# Substitutions in a minibinder against a Geomicrobium DUF664 protein

Target, a DUF664 domain-containing protein from Geomicrobium: MFNPKFHSKEGYDQAIGELVYMLELTRTMTEFELAELTTNELDFLHDQNSNSIGMLLSHMASIEYLHQVMSFEDRMFNEQEEKEWTAALQMGEQGRTEIHSNDLPYYLEKLSKVRQVTYDFLKEQDDQWLYEERHFPDGTPYNYYYLWFHVIEDEISHRGQIKLIRRLIKEKATVN

Starting design, an 80-residue minibinder: SEEIKEALEEREKILEEMRKILREKLRELSREAKEIKESGDDEESKEKIKEIAREQRILQWLLFMLSDAYQRVQDARLLA

Computed backbone of the complex, before any changes:
Amino acid sequence: MFNPKFHSKEGYDQAIGELVYMLELTRTMTEFELAELTTNELDFLHDQNSNSIGMLLSHMASIEYLHQVMSFEDRMFNEQEEKEWTAALQMGEQGRTEIHSNDLPYYLEKLSKVRQVTYDFLKEQDDQWLYEERHFPDGTPYNYYYLWFHVIEDEISHRGQIKLIRRLIKEKATVN
Amino acid sequence: SEEIKEALEEREKILEEMRKILREKLRELSREAKEIKESGDDEESKEKIKEIAREQRILQWLLFMLSDAYQRVQDARLLA
């Protein structure tokens, strides 16, 4: 259910619950754009340099997983994680080669499984965890709230690309 | 314009190549750490592994920043 009254989700600390609300709302809007997409539509490539909707969905899962590793475990990907997630994370030719021929439930399940880990972990955190000052290697201050806003920002941006690709699919179908 | 699109494509290619180089360096550091760990567990070996881990963290951060820049250039190209 879409609820435009911004609020902290129950069962979470105040700022954590507001982050969860934003994650849920953003995902609901993404899922609305995905309704009824077929495998062929998810694989659609406008040209040889484009990303498909399937690639973008895998990318969103990979970005969220990377930010889980960064914030839940205070580390970056190890070698096995790089091997497993590079195609989705970087997209491009490797993404086009490796990410195709999957139906909508496949991508929704990947997104859902990664998201459930996020929700479960966040239930155990307080607002201090989000706001605690940390530093990148060059000394630049940040906090985990910055990282999780970036996850939301990435999804919003790629939802915009998904909208564009859907329009291109419809335009090709109309001409044919 | 076509010139802007070509400039963005060139920048995207450069950024992708830089990302590949950083990933290869990270793999080299992982292999080095593994070899040290397999050959010894003394204080000198533990300190070398910690130094490799510090270098890996810096390179991973650079890779993260570079990947963000790559994505922004790609988005701009697709809109041009």

The starting design met the target mainly through its second helix. At one end of the site, binder Trp61 and Phe64 lay against a largely hydrophobic surface that included target Leu66, Met70, Phe136 and Pro137. Further along, the same helix reached a polar region around target Asn49, Asn51, His158 and Gln161, while the first helix touched target Gln90.

All structures and effects described here were computed from predicted models of the interface, and none was measured. Each trial was made on the best design so far, the incumbent, and compared with it.

## 1. Q71K and R77S

Together, Q71K and R77S were computed to be unfavorable. Both lie in the binder's second helix, where Gln71 had hydrogen-bonded to target His59 and packed against His158. Binder Arg77 had lain along target Asn49 and hydrogen-bonded to its backbone.

The variant could not be placed on the target with confidence, so its new contacts were unknown. Lysine may suit a histidine-lined site poorly, and serine lacks arginine's reach, but the two effects could not be separated.

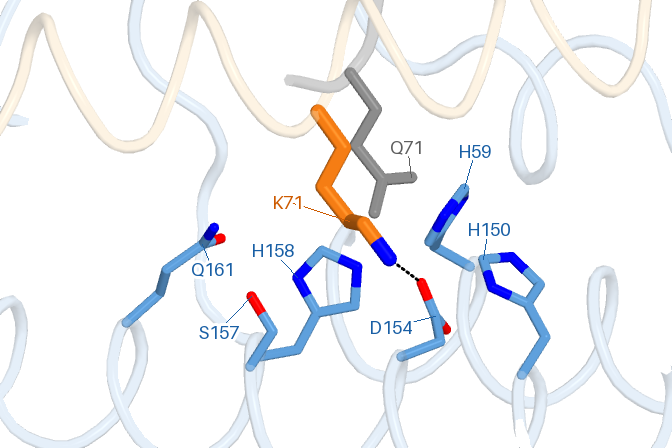
Q71K near target His59, His158 and Gln161, with the old side chain in gray, the new one in orange and target residues in blue. Dashes in these pictures mark polar contacts in a single prediction; some don't hold up in repeat predictions, and the text doesn't count them.

## 2. R19S and R77N

The combination of R19S and R77N was computed to be unfavorable. Arg19, in the binder's first helix, had packed against target Gln90 and hydrogen-bonded to it, while Arg77 had engaged target Asn49. No reliable binding arrangement emerged for the variant. Both replacements are short and neutral, and either might have fallen short of its partner.

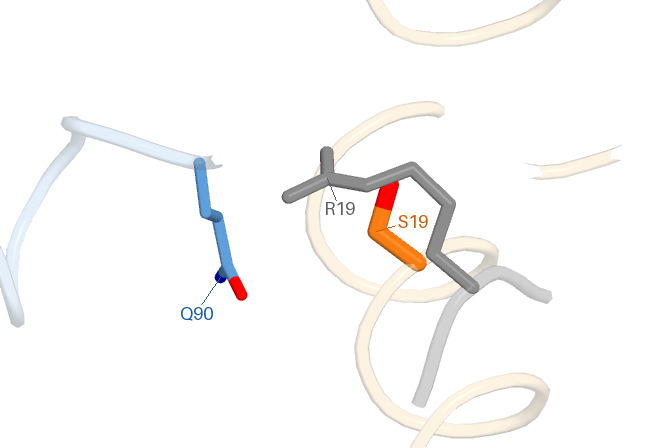
R19S beside target Gln90.

## 3. Q60L and R77H

Introducing Q60L with R77H was computed to be unfavorable. Gln60, in the binder's second helix, had rested on target Met76 and hydrogen-bonded to the backbone of target Phe77. Leucine could suit a methionine neighbor, but its side chain cannot make that bond. Histidine, being shorter and stiffer than arginine, may have missed target Asn49. These remained inferences, as the variant's position on the target was uncertain.

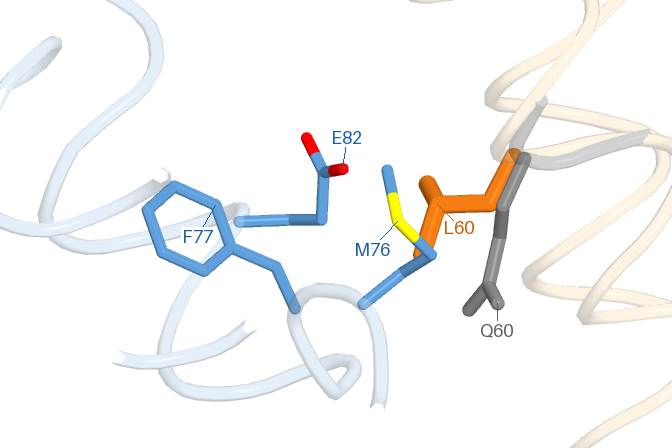
Q60L near target Met76, Phe77 and Glu82, with the variant laid onto the earlier design's pose.

## 4. D75H

The single substitution D75H was computed to be unfavorable. Asp75, in the binder's second helix, had hydrogen-bonded to target Gln161, and with histidine the model found no dependable placement. Exchanging a small carboxylate for a bulkier, mostly neutral ring may have removed a polar anchor that this design relied on.

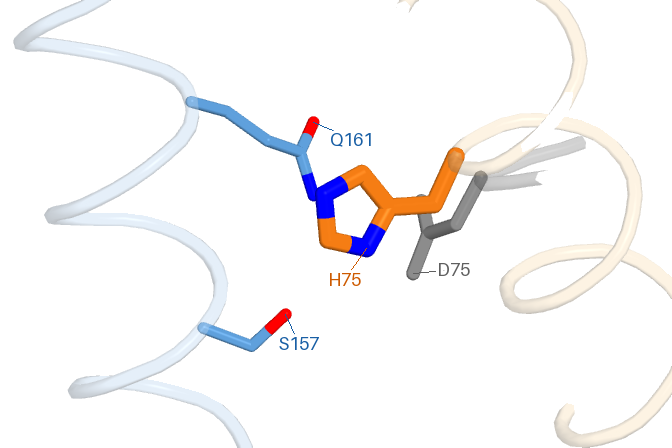
D75H beside target Ser157 and Gln161.

## 5. R77Q

On its own, R77Q was computed to be unfavorable. The incumbent's Arg77 had packed on target Asn49 and bonded to its backbone, whereas the variant's contacts could not be assigned with confidence. Glutamine can also donate hydrogen bonds, so the result suggested that arginine's length or charge mattered. Losing this arginine might also have sufficed to explain trials 1 to 3.

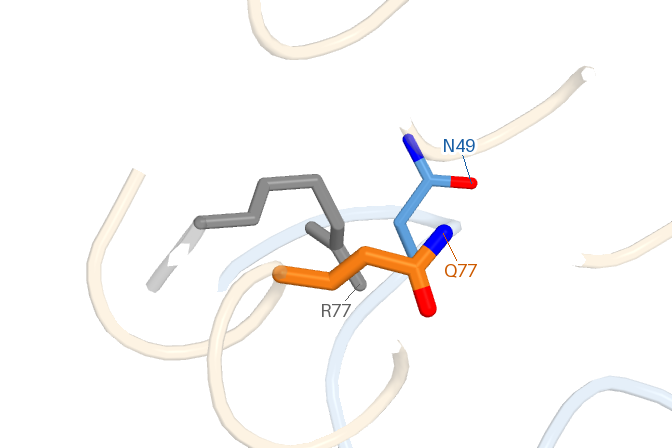
R77Q beside target Asn49.

## 6. Q71G

Q71G was computed to be strongly unfavorable. Glycine removed the side chain that had contacted target His59 and His158, and the predicted complex became unreliable. The substitution probably left polar target groups without a partner. Glycine also tends to destabilize helices, which may have added to the cost.

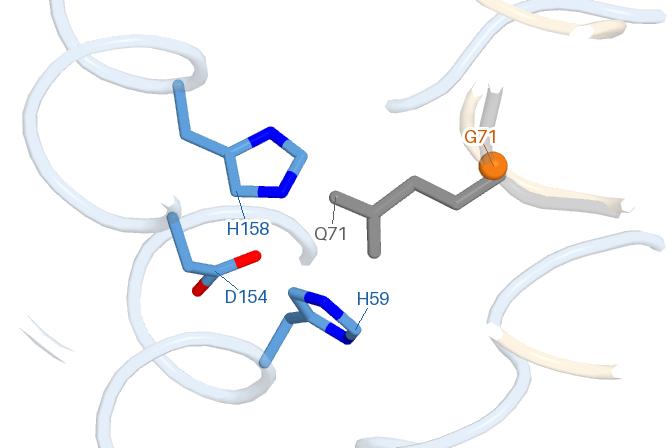
Q71G near target His59, Asp154 and His158, with the variant laid onto the earlier design's pose.

## 7. Q74L

The effect of Q74L was computed to be strongly unfavorable. Gln74, about one helical turn beyond binder Gln71, had hydrogen-bonded to Asn51 in a target loop. The variant lacked a well-defined binding mode. Leucine is similar in size but has no polar group, so the position appeared to need hydrogen bonding more than bulk.

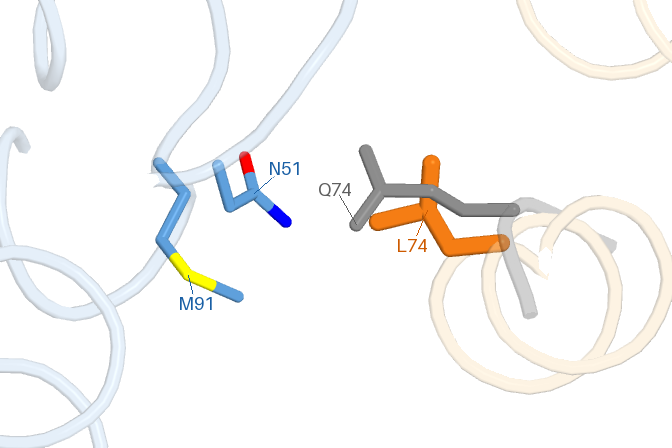
Q74L near target Asn51 and Met91, with the variant laid onto the earlier design's pose.

## 8. R19S and R57K

R19S with R57K was computed to be roughly neutral, and the incumbent was retained. Binder Ser19 only grazed target Gln90, which Arg19 had both packed on and bonded to. In the second helix, Arg57 had formed a salt bridge and a backbone hydrogen bond with target Asp74. Lys57 kept neither and merely brushed target Pro137.

A new salt bridge between binder Arg23 and target Glu82 may have offset these losses. The tolerance of Ser19 here also pointed to R77N as the likelier liability in trial 2.

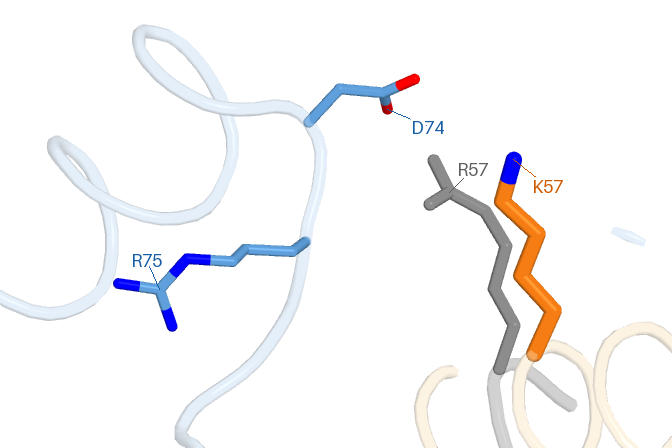
R57K beside target Asp74 and Arg75.

## 9. R27K and L63I

The pair R27K and L63I was computed to be unfavorable. Binder Arg27, in the first helix, had made only marginal contact with target Glu79, as had Leu63, in the second, with target Glu82. Both substitutions were conservative, yet the variant could not be positioned reliably. The contacts did not explain this result.

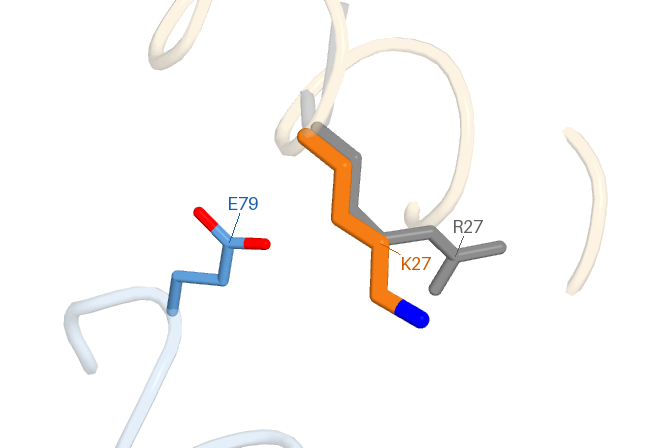
R27K near target Glu79, with the variant laid onto the earlier design's pose.

## 10. Q71D and D75H

Q71D combined with D75H was computed to be strongly favorable, and the variant became the incumbent. Where binder Gln71 had bonded to target His59 and packed on His158, Asp71 hydrogen-bonded to target Ser157, His158 and Gln161. Binder His75 packed against target Gly160 and Gln161, replacing the hydrogen bond made by Asp75.

The binder also shifted on the target. Its Glu16 gained hydrogen bonds to target Gln90 and the backbone of Glu93 and packed on Gly92, while its Trp61 lost contact with target Asp138.

D75H alone had been unfavorable, so the gain depended on including Q71D. In effect the carboxylate moved back one helical turn, where it may have taken over the bond to target Gln161 and freed position 75 for packing. Q71D was not tested alone, leaving the histidine's contribution unresolved.

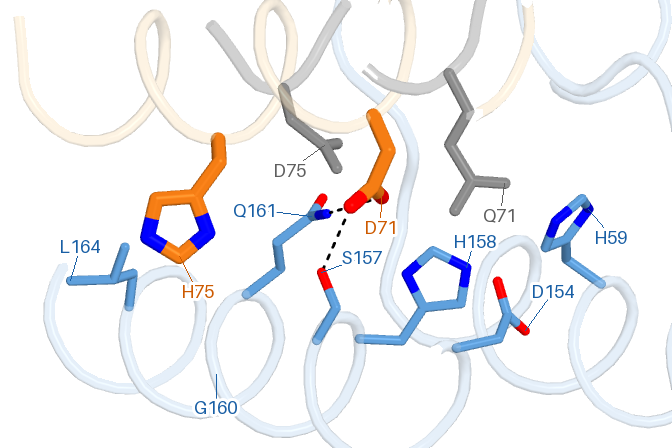
Q71D and D75H near target Ser157, His158, Gly160, Gln161 and Leu164.

## 11. R23Q

On the new incumbent, R23Q was computed to be strongly unfavorable. Arg23, in the binder's first helix, had packed on target Leu89 and hydrogen-bonded to Gln90. Gln23 made only faint contact with target Thr86 and Gln90, and binder Glu16 lost its contacts with Gln90, Gly92 and Glu93.

Binder Trp61 regained target Asp138, and binder Gln74 bonded to the backbone of target Asn49, but these gains did not compensate. The long arginine side chain appeared to help seat the first helix.

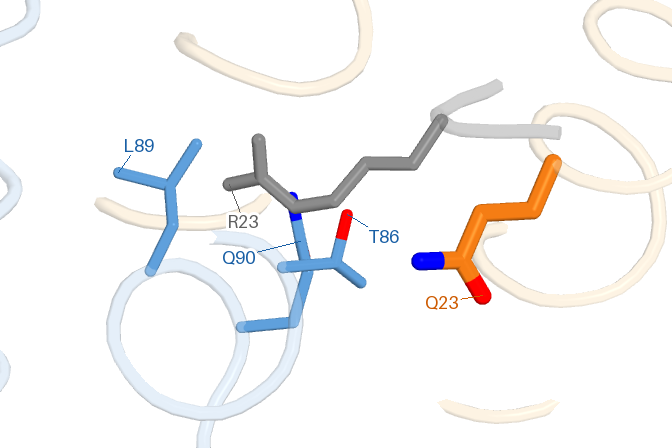
R23Q near target Thr86, Leu89 and Gln90.

## 12. E16L and I58V

Made together, E16L and I58V were computed to be strongly unfavorable. Binder Leu16 only skimmed target Gln90, giving up the bonds and packing that Glu16 had made along the Gln90 to Glu93 segment. In the second helix, Val58 packed on target Pro137 as Ile58 had, while binder Gln74 lost its bond to target Asn51. The contacts suggested that a nonpolar residue at position 16 was the larger problem, although neither substitution was tested alone.

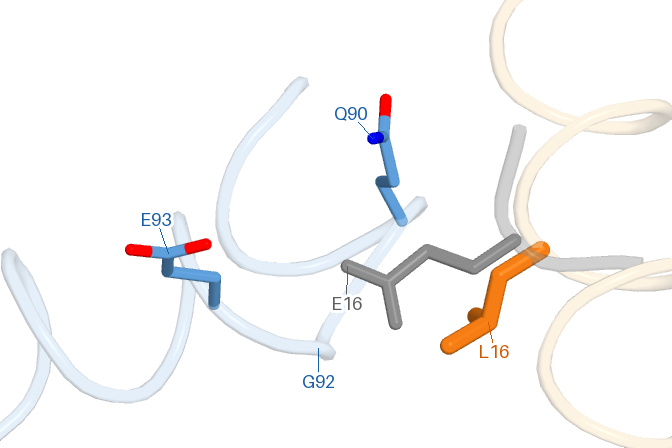
E16L near target Gln90, Gly92 and Glu93.

## 13. E16Q

E16Q was computed to be favorable and was carried forward. Binder Gln16 kept the hydrogen bond from its own backbone to target Gln90 and added bonds to that residue's side chain and backbone, while giving up Gly92 and Glu93. Elsewhere, binder Gln74 exchanged target Asn51 for the backbone of Asn49.

Unlike glutamate, glutamine can donate as well as accept hydrogen bonds, which probably suited the amide and carbonyl of target Gln90. Removing a negative charge near target Glu93 may also have helped.

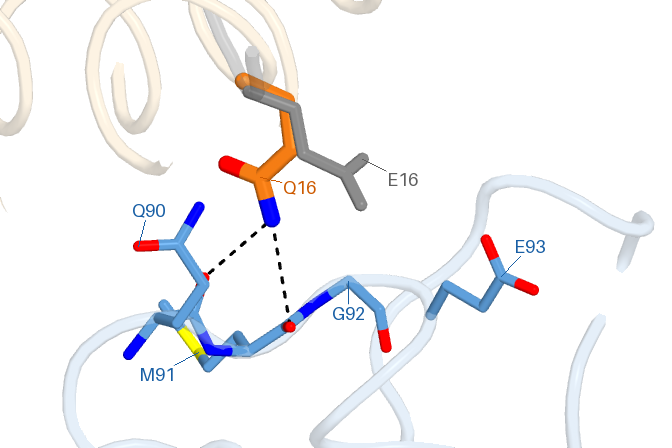
E16Q near target Gln90, Met91, Gly92 and Glu93.

## 14. R19I and R23Q

The double substitution R19I and R23Q was computed to be strongly unfavorable. Binder Ile19 still packed on target Gln90 but lacked Arg19's hydrogen bonds to the backbone of Leu89 and Gln90. Arg23 had packed on target Thr86 and Leu89 and bonded to Gln90, whereas Gln23 sat only loosely by Glu82, Thr86 and Gln90.

The binder moved, and its Gln16 lost its bonds to target Gln90. Binder Arg27 gained packing on target Glu79 and a salt bridge with Glu82, and binder Trp61 touched target Asp138, without offsetting the losses. Because R23Q had been costly in trial 11, no separate penalty could be assigned to R19I.

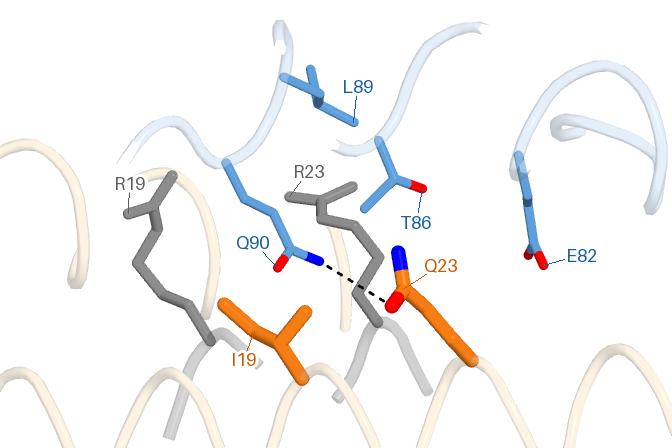
R19I and R23Q near target Glu82, Thr86, Leu89 and Gln90.

## 15. R23Q

Applied alone to the Gln16 incumbent, R23Q was computed to be strongly unfavorable. Binder Gln23 packed on target Gln90 but lost arginine's hydrogen bond to it, along with the packing on Thr86 and Leu89. Binder Gln16 lost part of its bonding to Gln90. Binder Glu9 gave up a hydrogen bond to target Asn49 and lay close to the like-charged Asp47. As in trial 11, the disruption spread along the first helix, consistent with an anchoring role for Arg23.

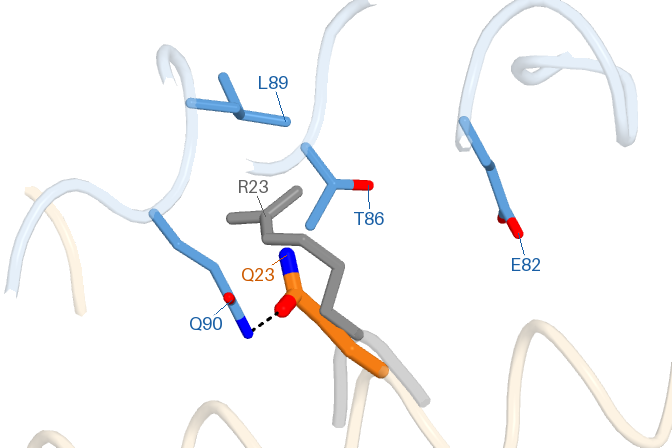
R23Q near target Glu82, Thr86, Leu89 and Gln90.

## The final design

The best design overall came from trial 13 and carried E16Q, Q71D and D75H. Relative to the start, this set was computed to be strongly favorable, and its interface was predicted with confidence.

Final sequence: SEEIKEALEEREKILQEMRKILREKLRELSREAKEIKESGDDEESKEKIKEIAREQRILQWLLFMLSDAYDRVQHARLLA

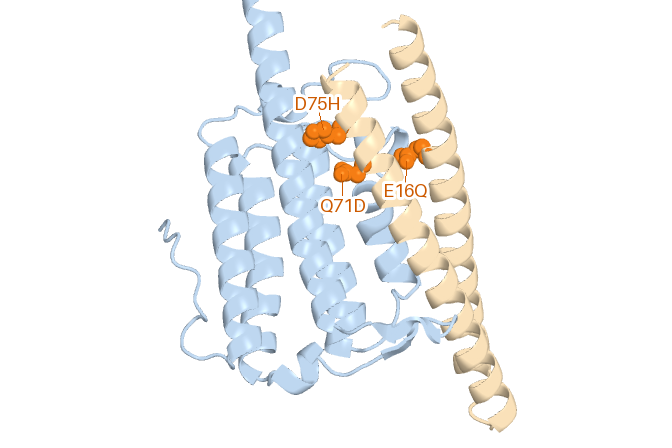
The whole final complex, with the target in pale blue, the binder in pale orange and the side chains that differ from the start as orange spheres.

## What the target favors

The predictions favored polar anchors at two regions of the target. At the first, binder Asp71 bonded to target Ser157, His158 and Gln161, with binder His75 packed alongside. Nearby, the models preferred a hydrogen-bonding glutamine at binder position 74 and arginine at 77, which in the final complex contacted target Asn49 and formed a salt bridge with Asp47.

At the second region, around target Gln90, they favored a neutral amide at binder position 16 and a long arginine at 23. Arg19 also bonded there, and Arg57 paired with target Asp74, although replacing both together made little difference in the starting design. Between the anchors, binder Trp61 covered target Phe136, and Phe64 packed on target Leu66, His67, Met70 and His150. Neither aromatic residue was varied, so their importance rested on modelled contacts alone.

The predictions argued against shortening Arg23 or Arg77, placing glycine at 71, and placing leucine at 74 or probably at 16. They supported histidine at 75 only in the company of Asp71.